# A minibinder against a type I restriction enzyme R protein N-terminal domain

## The starting design

The starting design was a 75-residue minibinder that laid a helix and part of a sheet against its target, a type I restriction enzyme R protein N-terminal domain-containing protein from Bacteroidia.

Target sequence: MQALKLPPFDARVKEEKGKKHIFDIIRKKFVVLTPEEWVRQHFIHFMLAAKYPASLMAVERMVVVNGLRQRADIVLYNRQGKPALIVECKAPEVPVNNTTLAQAARYNIPLQVDYLVVTNGMDNYCILLDKTGQNHQVIGQMPDFETINGKTV

Starting binder sequence: MKKRYKVTYTNRDGEKKIAYADQEEDEYGETIFVLRAEGSDEPIKEANSLEDLRDFVEYLAPPNTVKFELIEVIQ

Predicted structure:
């Protein structure tokens, strides 16, 4: 497995019909292990180690805000039951640059989340979005869970 | 067989809330449970099991304020 610039975790990997599968502790099932899935699983465990509650996370699930339905790689809900932070995962070979971040910010405006993370497992960016989604600020580290619950849409 | 639960809880602002957890299928045919507030068609959250949905609601509420009550089973 490719080494990422995210903390390692105890991955449960098995091979089934010639394809590697990794256990997802949020979805509670084995999924096909791709380069993007490797990044996603690393980031899930990074969030859990940072004390983000598993029960407020969803992985590869539809998120609905004001009638708009979008599929999210990882979403964290706040204690009011609203989506508050979205993670977009890319395979490690996919570059993450200012154009990528701007596109991700625009794409996620309709979800009205305060925070957007874009990661390829080598570069990790956390973006604070304003309520219009027209401006974004790259912040130096992910907010802790208490900070997330003080900023909701 | 589809199940519907009435969910009652007191949120962290002290407001009593009524919601419904409906057993449905996702786009892949897998069983999910969808939480919606009383009077709304907009999903609050989908979960892969009733246990996961209960854990979600328990984070919205002070301890011991959450009830799930089976109110309907459709063949």

Each effect described here comes from assessing a predicted complex, so structures and outcomes alike were computed, not measured.

On the binder's helix, Phe56, Tyr59 and Leu60 covered a patch formed by target Pro53, Ser55, Leu56, Tyr77, Arg79 and Gly81, with binder Lys45 also resting on Tyr77. A binder loop carrying Glu42 and Pro43 met the target from Val64 to Gly67. Salt bridges linked binder Glu30 to target Lys29, Asp52 to Lys28, Glu27 to Arg71, Asp26 to Arg61, and Glu46 to Arg61 and Arg69. Binder Asn48 hydrogen-bonded to target Arg61, while binder Arg12 sat near the like charge of target Arg79.

Each round changed the incumbent, the best design up to that point, which at first was the starting design.

## The strands and the helix

Round 1 put proline in place of Glu30 and arginine in place of Tyr59, and computed binding fell sharply. Glu30 had paired with target Lys29, while Tyr59 had packed on target Pro53, Ser55, Leu56 and Arg79 and made a backbone hydrogen bond to Arg79. The variant could not be placed reliably on the target. Proline fits poorly in strands, and arginine would bring positive charge near Arg79, so either change could have been responsible.

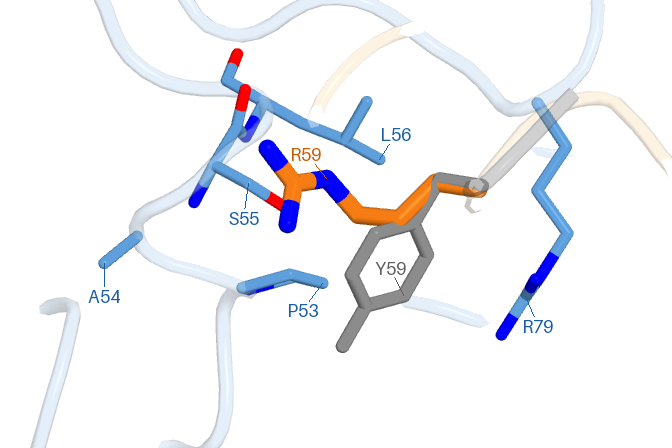
Arginine in place of Tyr59, overlaid on the earlier pose near target Pro53, Ser55, Leu56 and Arg79, with the old side chain gray, the new one orange and target residues blue. These views use one predicted model apiece and draw its polar contacts as dashes; only those that persist from model to model count as bonds in the text.

With tyrosine in place of Glu30 in round 2, the design was predicted to bind worse. The ring packed against target Lys29 but could not replace the salt bridge, suggesting that charge mattered here. Binder Asn48 gained a hydrogen bond to the backbone of target Arg27, while binder Glu42 lost its bond to target Gly67 and Pro43 came off target Val64.

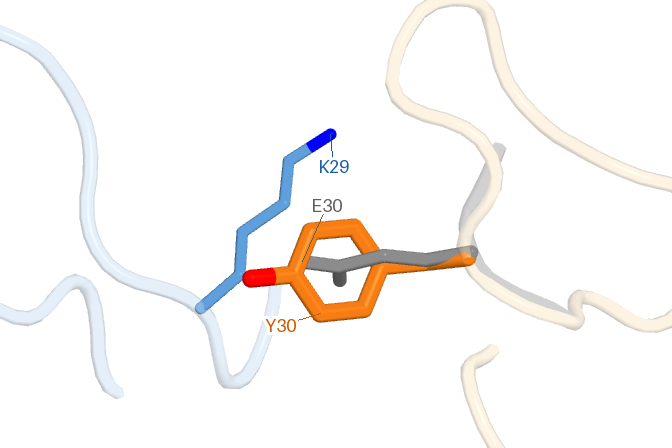
Tyrosine in place of Glu30 beside target Lys29, with the old binder overlaid on the new pose.

Round 3 tried phenylalanine in place of Ile44, and computed binding went down. Both side chains only grazed target Tyr77 and Gly81. Binder Asn48 again reached the target's Arg27 backbone, but Glu42 lost its hydrogen bonds to target Asn66 and Gly67, and Pro43 left Val64. The larger ring may have disturbed the adjoining loop without adding useful contact.

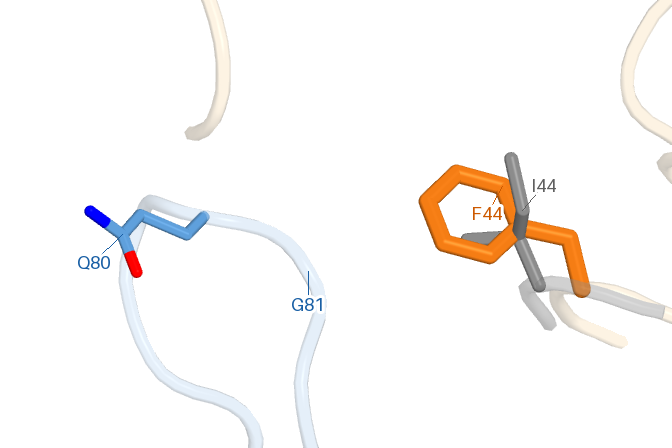
Phenylalanine in place of Ile44, near target Gln80 and Gly81.

## The helix face and its surroundings

Round 4 combined phenylalanine in place of Asn48 with leucine in place of Tyr59, and the pair was predicted to bind far worse. No dependable pose emerged. Phenylalanine cannot make Asn48's hydrogen bond to target Arg61, and leucine offers neither a ring nor a polar group to the surface around target Ser55 and Arg79. Their separate costs remained unknown.

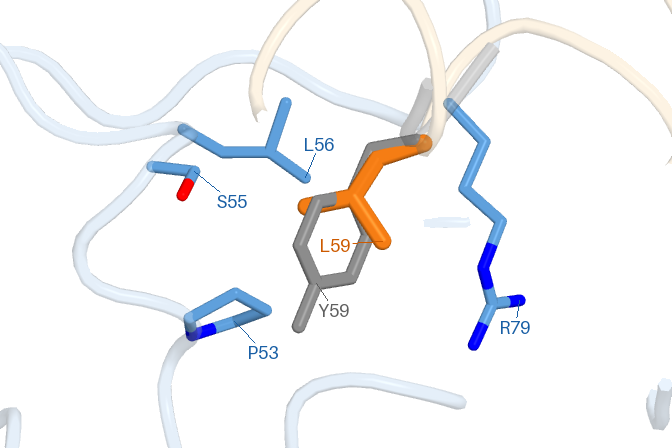
Leucine in place of Tyr59, with target Pro53, Ser55, Leu56 and Arg79.

In round 5, methionine in place of Phe56 brought a steep drop in computed binding. The ring had rested on target Leu56, Tyr77 and Gly81, and without it the binder's position became uncertain. Since methionine is also hydrophobic, the patch probably needed the flat, rigid shape of phenylalanine as well as its nonpolar character.

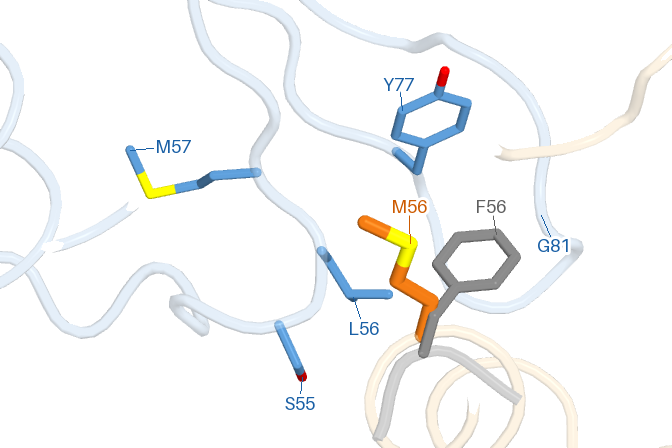
Methionine in place of Phe56, overlaid on the earlier pose by target Leu56, Tyr77 and Gly81.

Leucine in place of Phe68, in round 6, left computed binding essentially unchanged. Neither residue made lasting contact with the target from this position on the binder's fifth strand, which fits the neutral result. The starting design remained the incumbent.

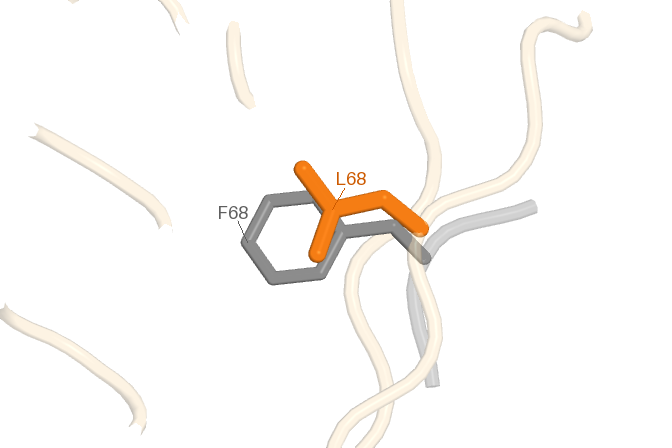
Leucine in place of Phe68, with no target residue near enough to be drawn.

Round 7 placed leucine at both Glu42 and Tyr59, and computed binding went down heavily. Glu42 had packed along target Val64, Val65 and Asn66 and hydrogen-bonded to the backbone of Asn66 and Gly67, which a leucine side chain cannot do. Tyr59's ring was removed too, and the modelled complex was unreliable. Leu59 was common to this round and round 4, but it was never tested alone.

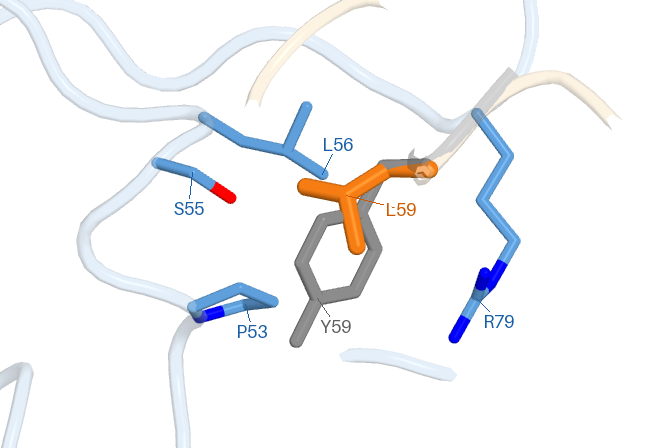
Leucine in place of Tyr59, overlaid on the earlier pose next to target Pro53, Ser55, Leu56 and Arg79.

## The helix end and the face toward target Arg61

Round 8 introduced leucine in place of Glu58 and glutamine in place of Pro62, and the design was predicted to bind better. Neither position, in the helix or the following loop, touched the target consistently before or after. Binder Asn48 gained the hydrogen bond to the target's Arg27 backbone, but that had also appeared in rounds 2 and 3, so the contacts did not explain the gain. An effect on the binder's own fold was possible. Both changes entered the incumbent, with neither singled out as the cause.

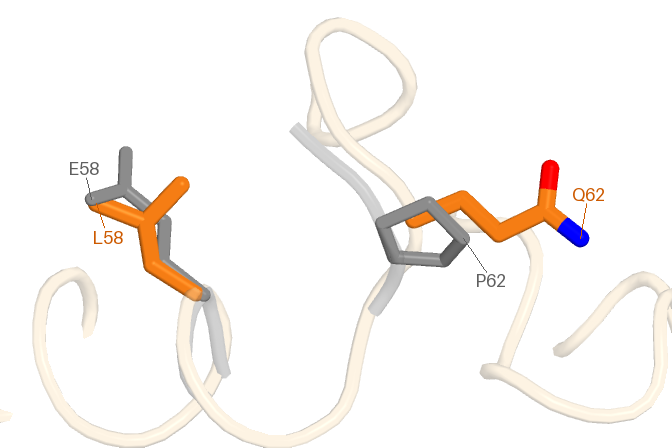
Leucine in place of Glu58 and glutamine in place of Pro62, with no target residue within drawing range.

Tryptophan in place of Ile32, in round 9, was predicted to bind much worse. Isoleucine on the third strand had only brushed target Arg61, whereas tryptophan packed against it, and binder Glu42 lost contact with target Val65. The bulky ring may have crowded the interface, although these modest shifts hardly accounted for so large a loss.

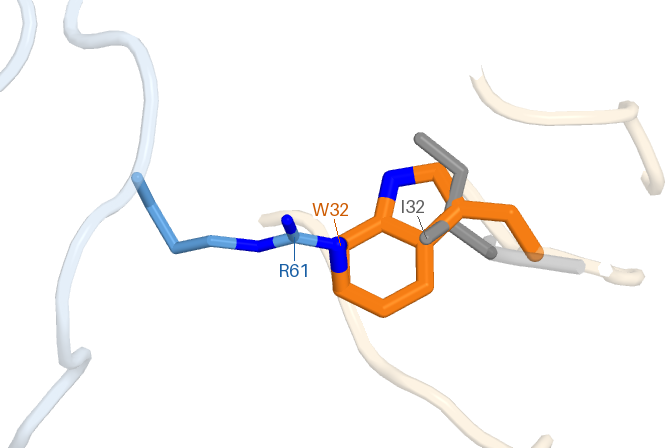
Tryptophan in place of Ile32, beside target Arg61.

Computed binding went up in round 10, with glutamate in place of Tyr59. In the incumbent, tyrosine had packed on target Pro53, Ser55 and Leu56. Glutamate gave up Pro53 but stayed against Leu56, hydrogen-bonded to Ser55 and formed a salt bridge with Arg79. The site thus appeared to favor an acid over a ring, consistent with the poor showing of the paired changes that included arginine or leucine here. Glu59 was carried forward.

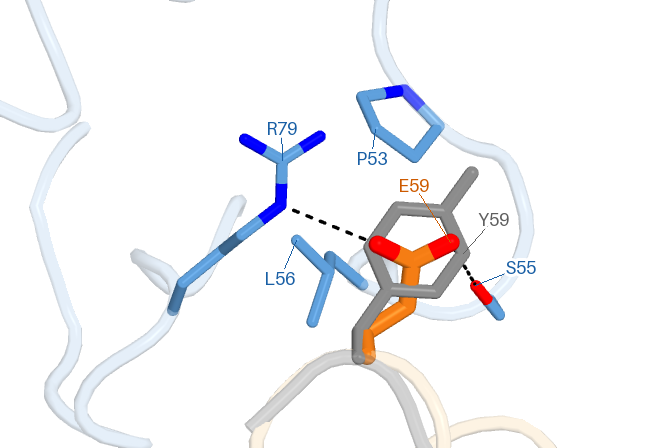
Glutamate in place of Tyr59, among target Pro53, Ser55, Leu56 and Arg79.

## The Glu42 loop and the patch around target Tyr77

Round 11 paired alanine in place of Glu42 with methionine in place of Phe56, and computed binding plunged. No convincing pose was found once the glutamate facing target Val64 to Gly67 and the ring on target Leu56, Tyr77 and Gly81 were gone. Met56 alone had been just as disruptive in the starting design, so this round said little about alanine.

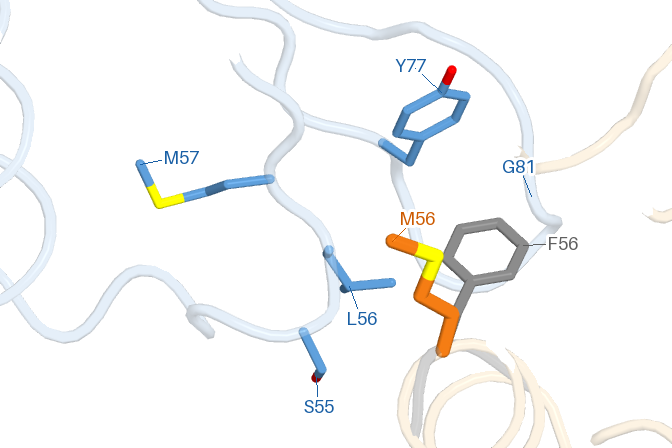
Methionine in place of Phe56, overlaid on the earlier pose against target Leu56, Tyr77 and Gly81.

Round 12 tested methionine in place of Glu42, and the variant was predicted to bind worse. Methionine still packed on target Val64, but lost Val65 and the hydrogen bonds to the backbone of Asn66 and Gly67. Exposed backbone NH groups are good partners for a carboxylate, which probably explained why a nonpolar side chain of similar length fell short.

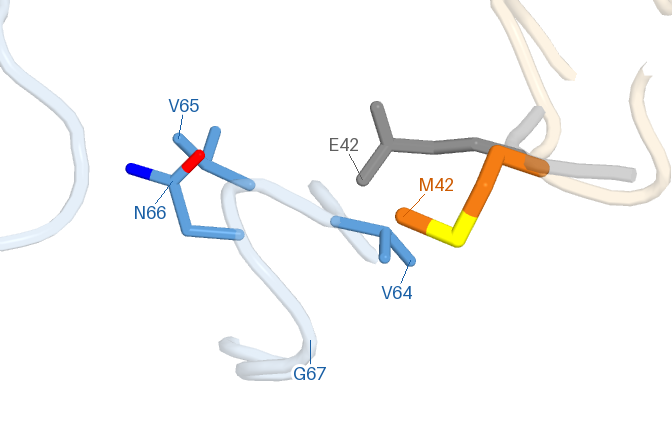
Methionine in place of Glu42, alongside target Val64, Val65, Asn66 and Gly67.

In round 13, glutamine in place of Glu30 together with glycine in place of Leu60 lowered computed binding greatly. The binder no longer had a well-defined placement. Glutamine removed the charge facing target Lys29, while glycine, which tends to weaken helices, removed the side chain covering target Arg79, Gln80 and Gly81. Either or both could have caused the loss.

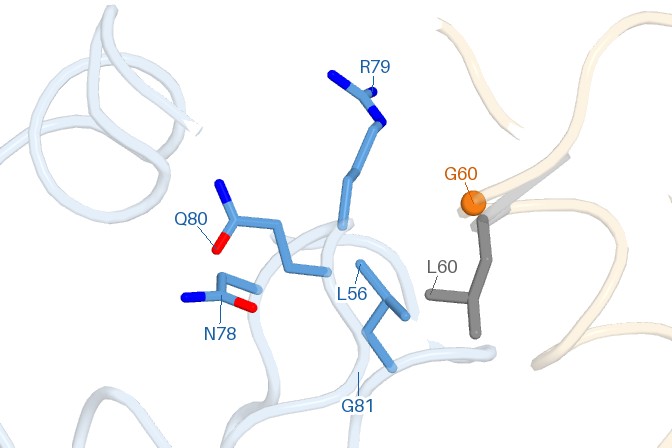
Glycine in place of Leu60, overlaid on the earlier pose near target Arg79, Gln80 and Gly81.

Methionine in place of Leu60, in round 14, was predicted to bind about as well as the incumbent. It covered the same target residues, Arg79, Gln80 and Gly81, suggesting that this loop accepted hydrophobic bulk of more than one shape. Leu60 was retained.

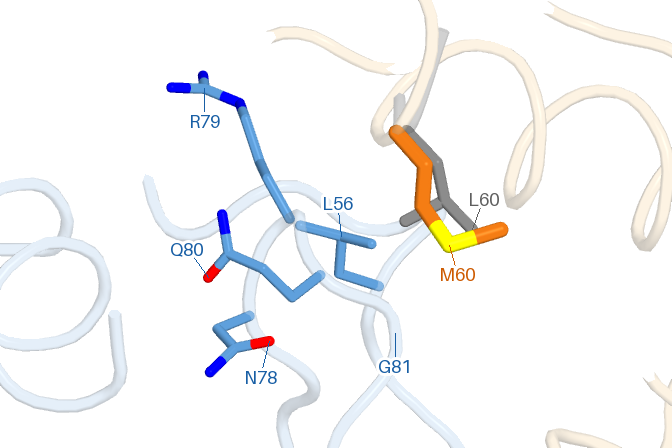
Methionine in place of Leu60, against target Arg79, Gln80 and Gly81.

Round 15 put phenylalanine in place of Lys45, and computed binding rose. Both side chains packed on target Tyr77 from the fourth strand. A ring probably made a better partner for the tyrosine than a flexible lysine did, and shedding a positive charge may also have helped against this basic surface. Phe45 joined the incumbent.

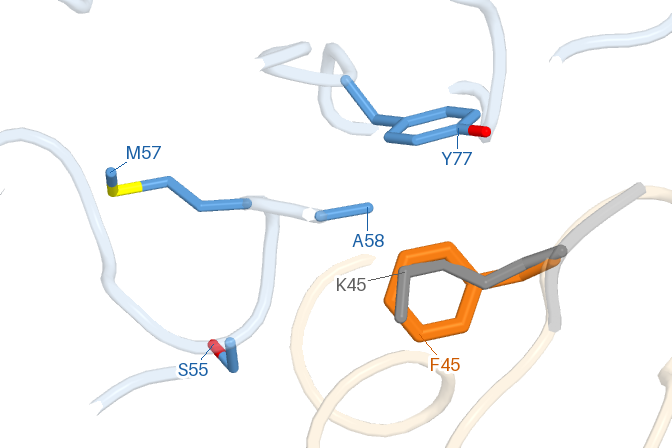
Phenylalanine in place of Lys45, with target Ser55, Met57, Ala58 and Tyr77.

With arginine in place of Asp26 and tyrosine in place of Phe56, round 16 was predicted to bind far worse. Asp26 by then only skimmed target Arg61, and arginine found no stable partner. Tyr56 kept target Leu56 and Tyr77 but lost Gly81. Binder Leu60 also slipped off target Gln80, while Glu30 gained a salt bridge with Arg61. The added hydroxyl may have fitted badly, or the new positive charge may have been repelled, and the round could not separate the two.

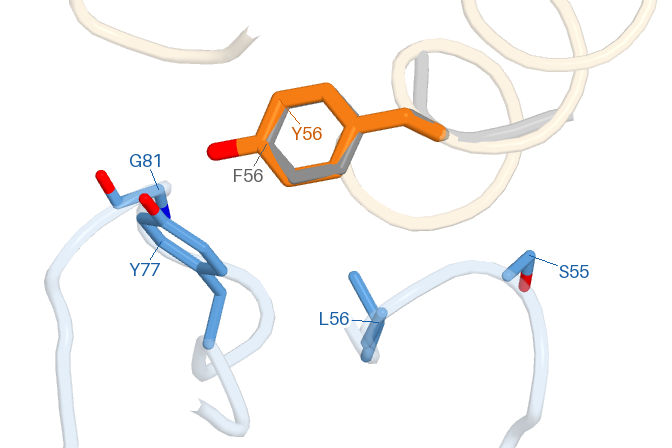
Tyrosine in place of Phe56, near target Ser55, Leu56, Tyr77 and Gly81.

## What the target favors

The best design came from round 15 and carried Phe45, Leu58, Glu59 and Gln62. It was predicted to bind far better than the starting design, with a confidently modelled interface.

Final binder sequence: MKKRYKVTYTNRDGEKKIAYADQEEDEYGETIFVLRAEGSDEPIFEANSLEDLRDFVLELAQPNTVKFELIEVIQ

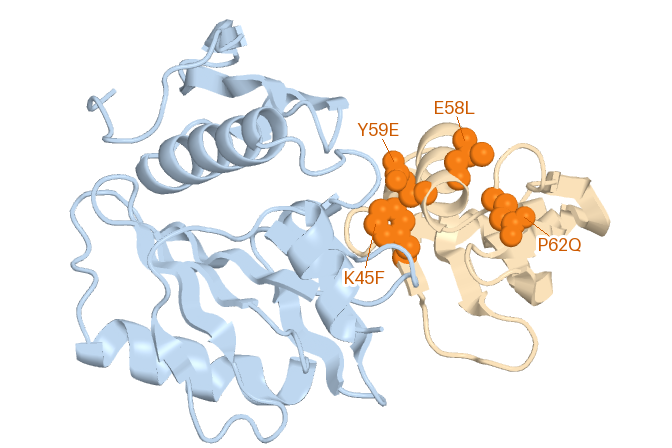
The whole final complex, with the target pale blue, the binder pale orange and the side chains that differ from the start as orange spheres.

The predictions favored a hydrophobic center with acidic partners around it. At the center, binder Phe56 sat on target Leu56, Tyr77 and Gly81, Phe45 met Tyr77, and either leucine or methionine at binder position 60 covered target Arg79 to Gly81. Around these, glutamate suited binder position 59 for target Ser55 and Arg79, position 42 for the backbone of Asn66 and Gly67, and position 30 for Lys29. Binder Glu27, Asp52 and Asn48 also kept their polar links to target Arg71, Lys28 and Arg61 respectively, though none was tested alone. Leu58 and Gln62 helped as a pair, for reasons that stayed unclear.

The predictions argued against methionine at binder position 56, uncharged replacements for Glu30 or Glu42, and large aromatic rings at positions 32 and 44. Added arginines, proline at 30, phenylalanine at 48, tyrosine at 56, leucine at 59 and glycine at 60 appeared only in pairs with poor computed binding, so they were suspect without being individually ruled out.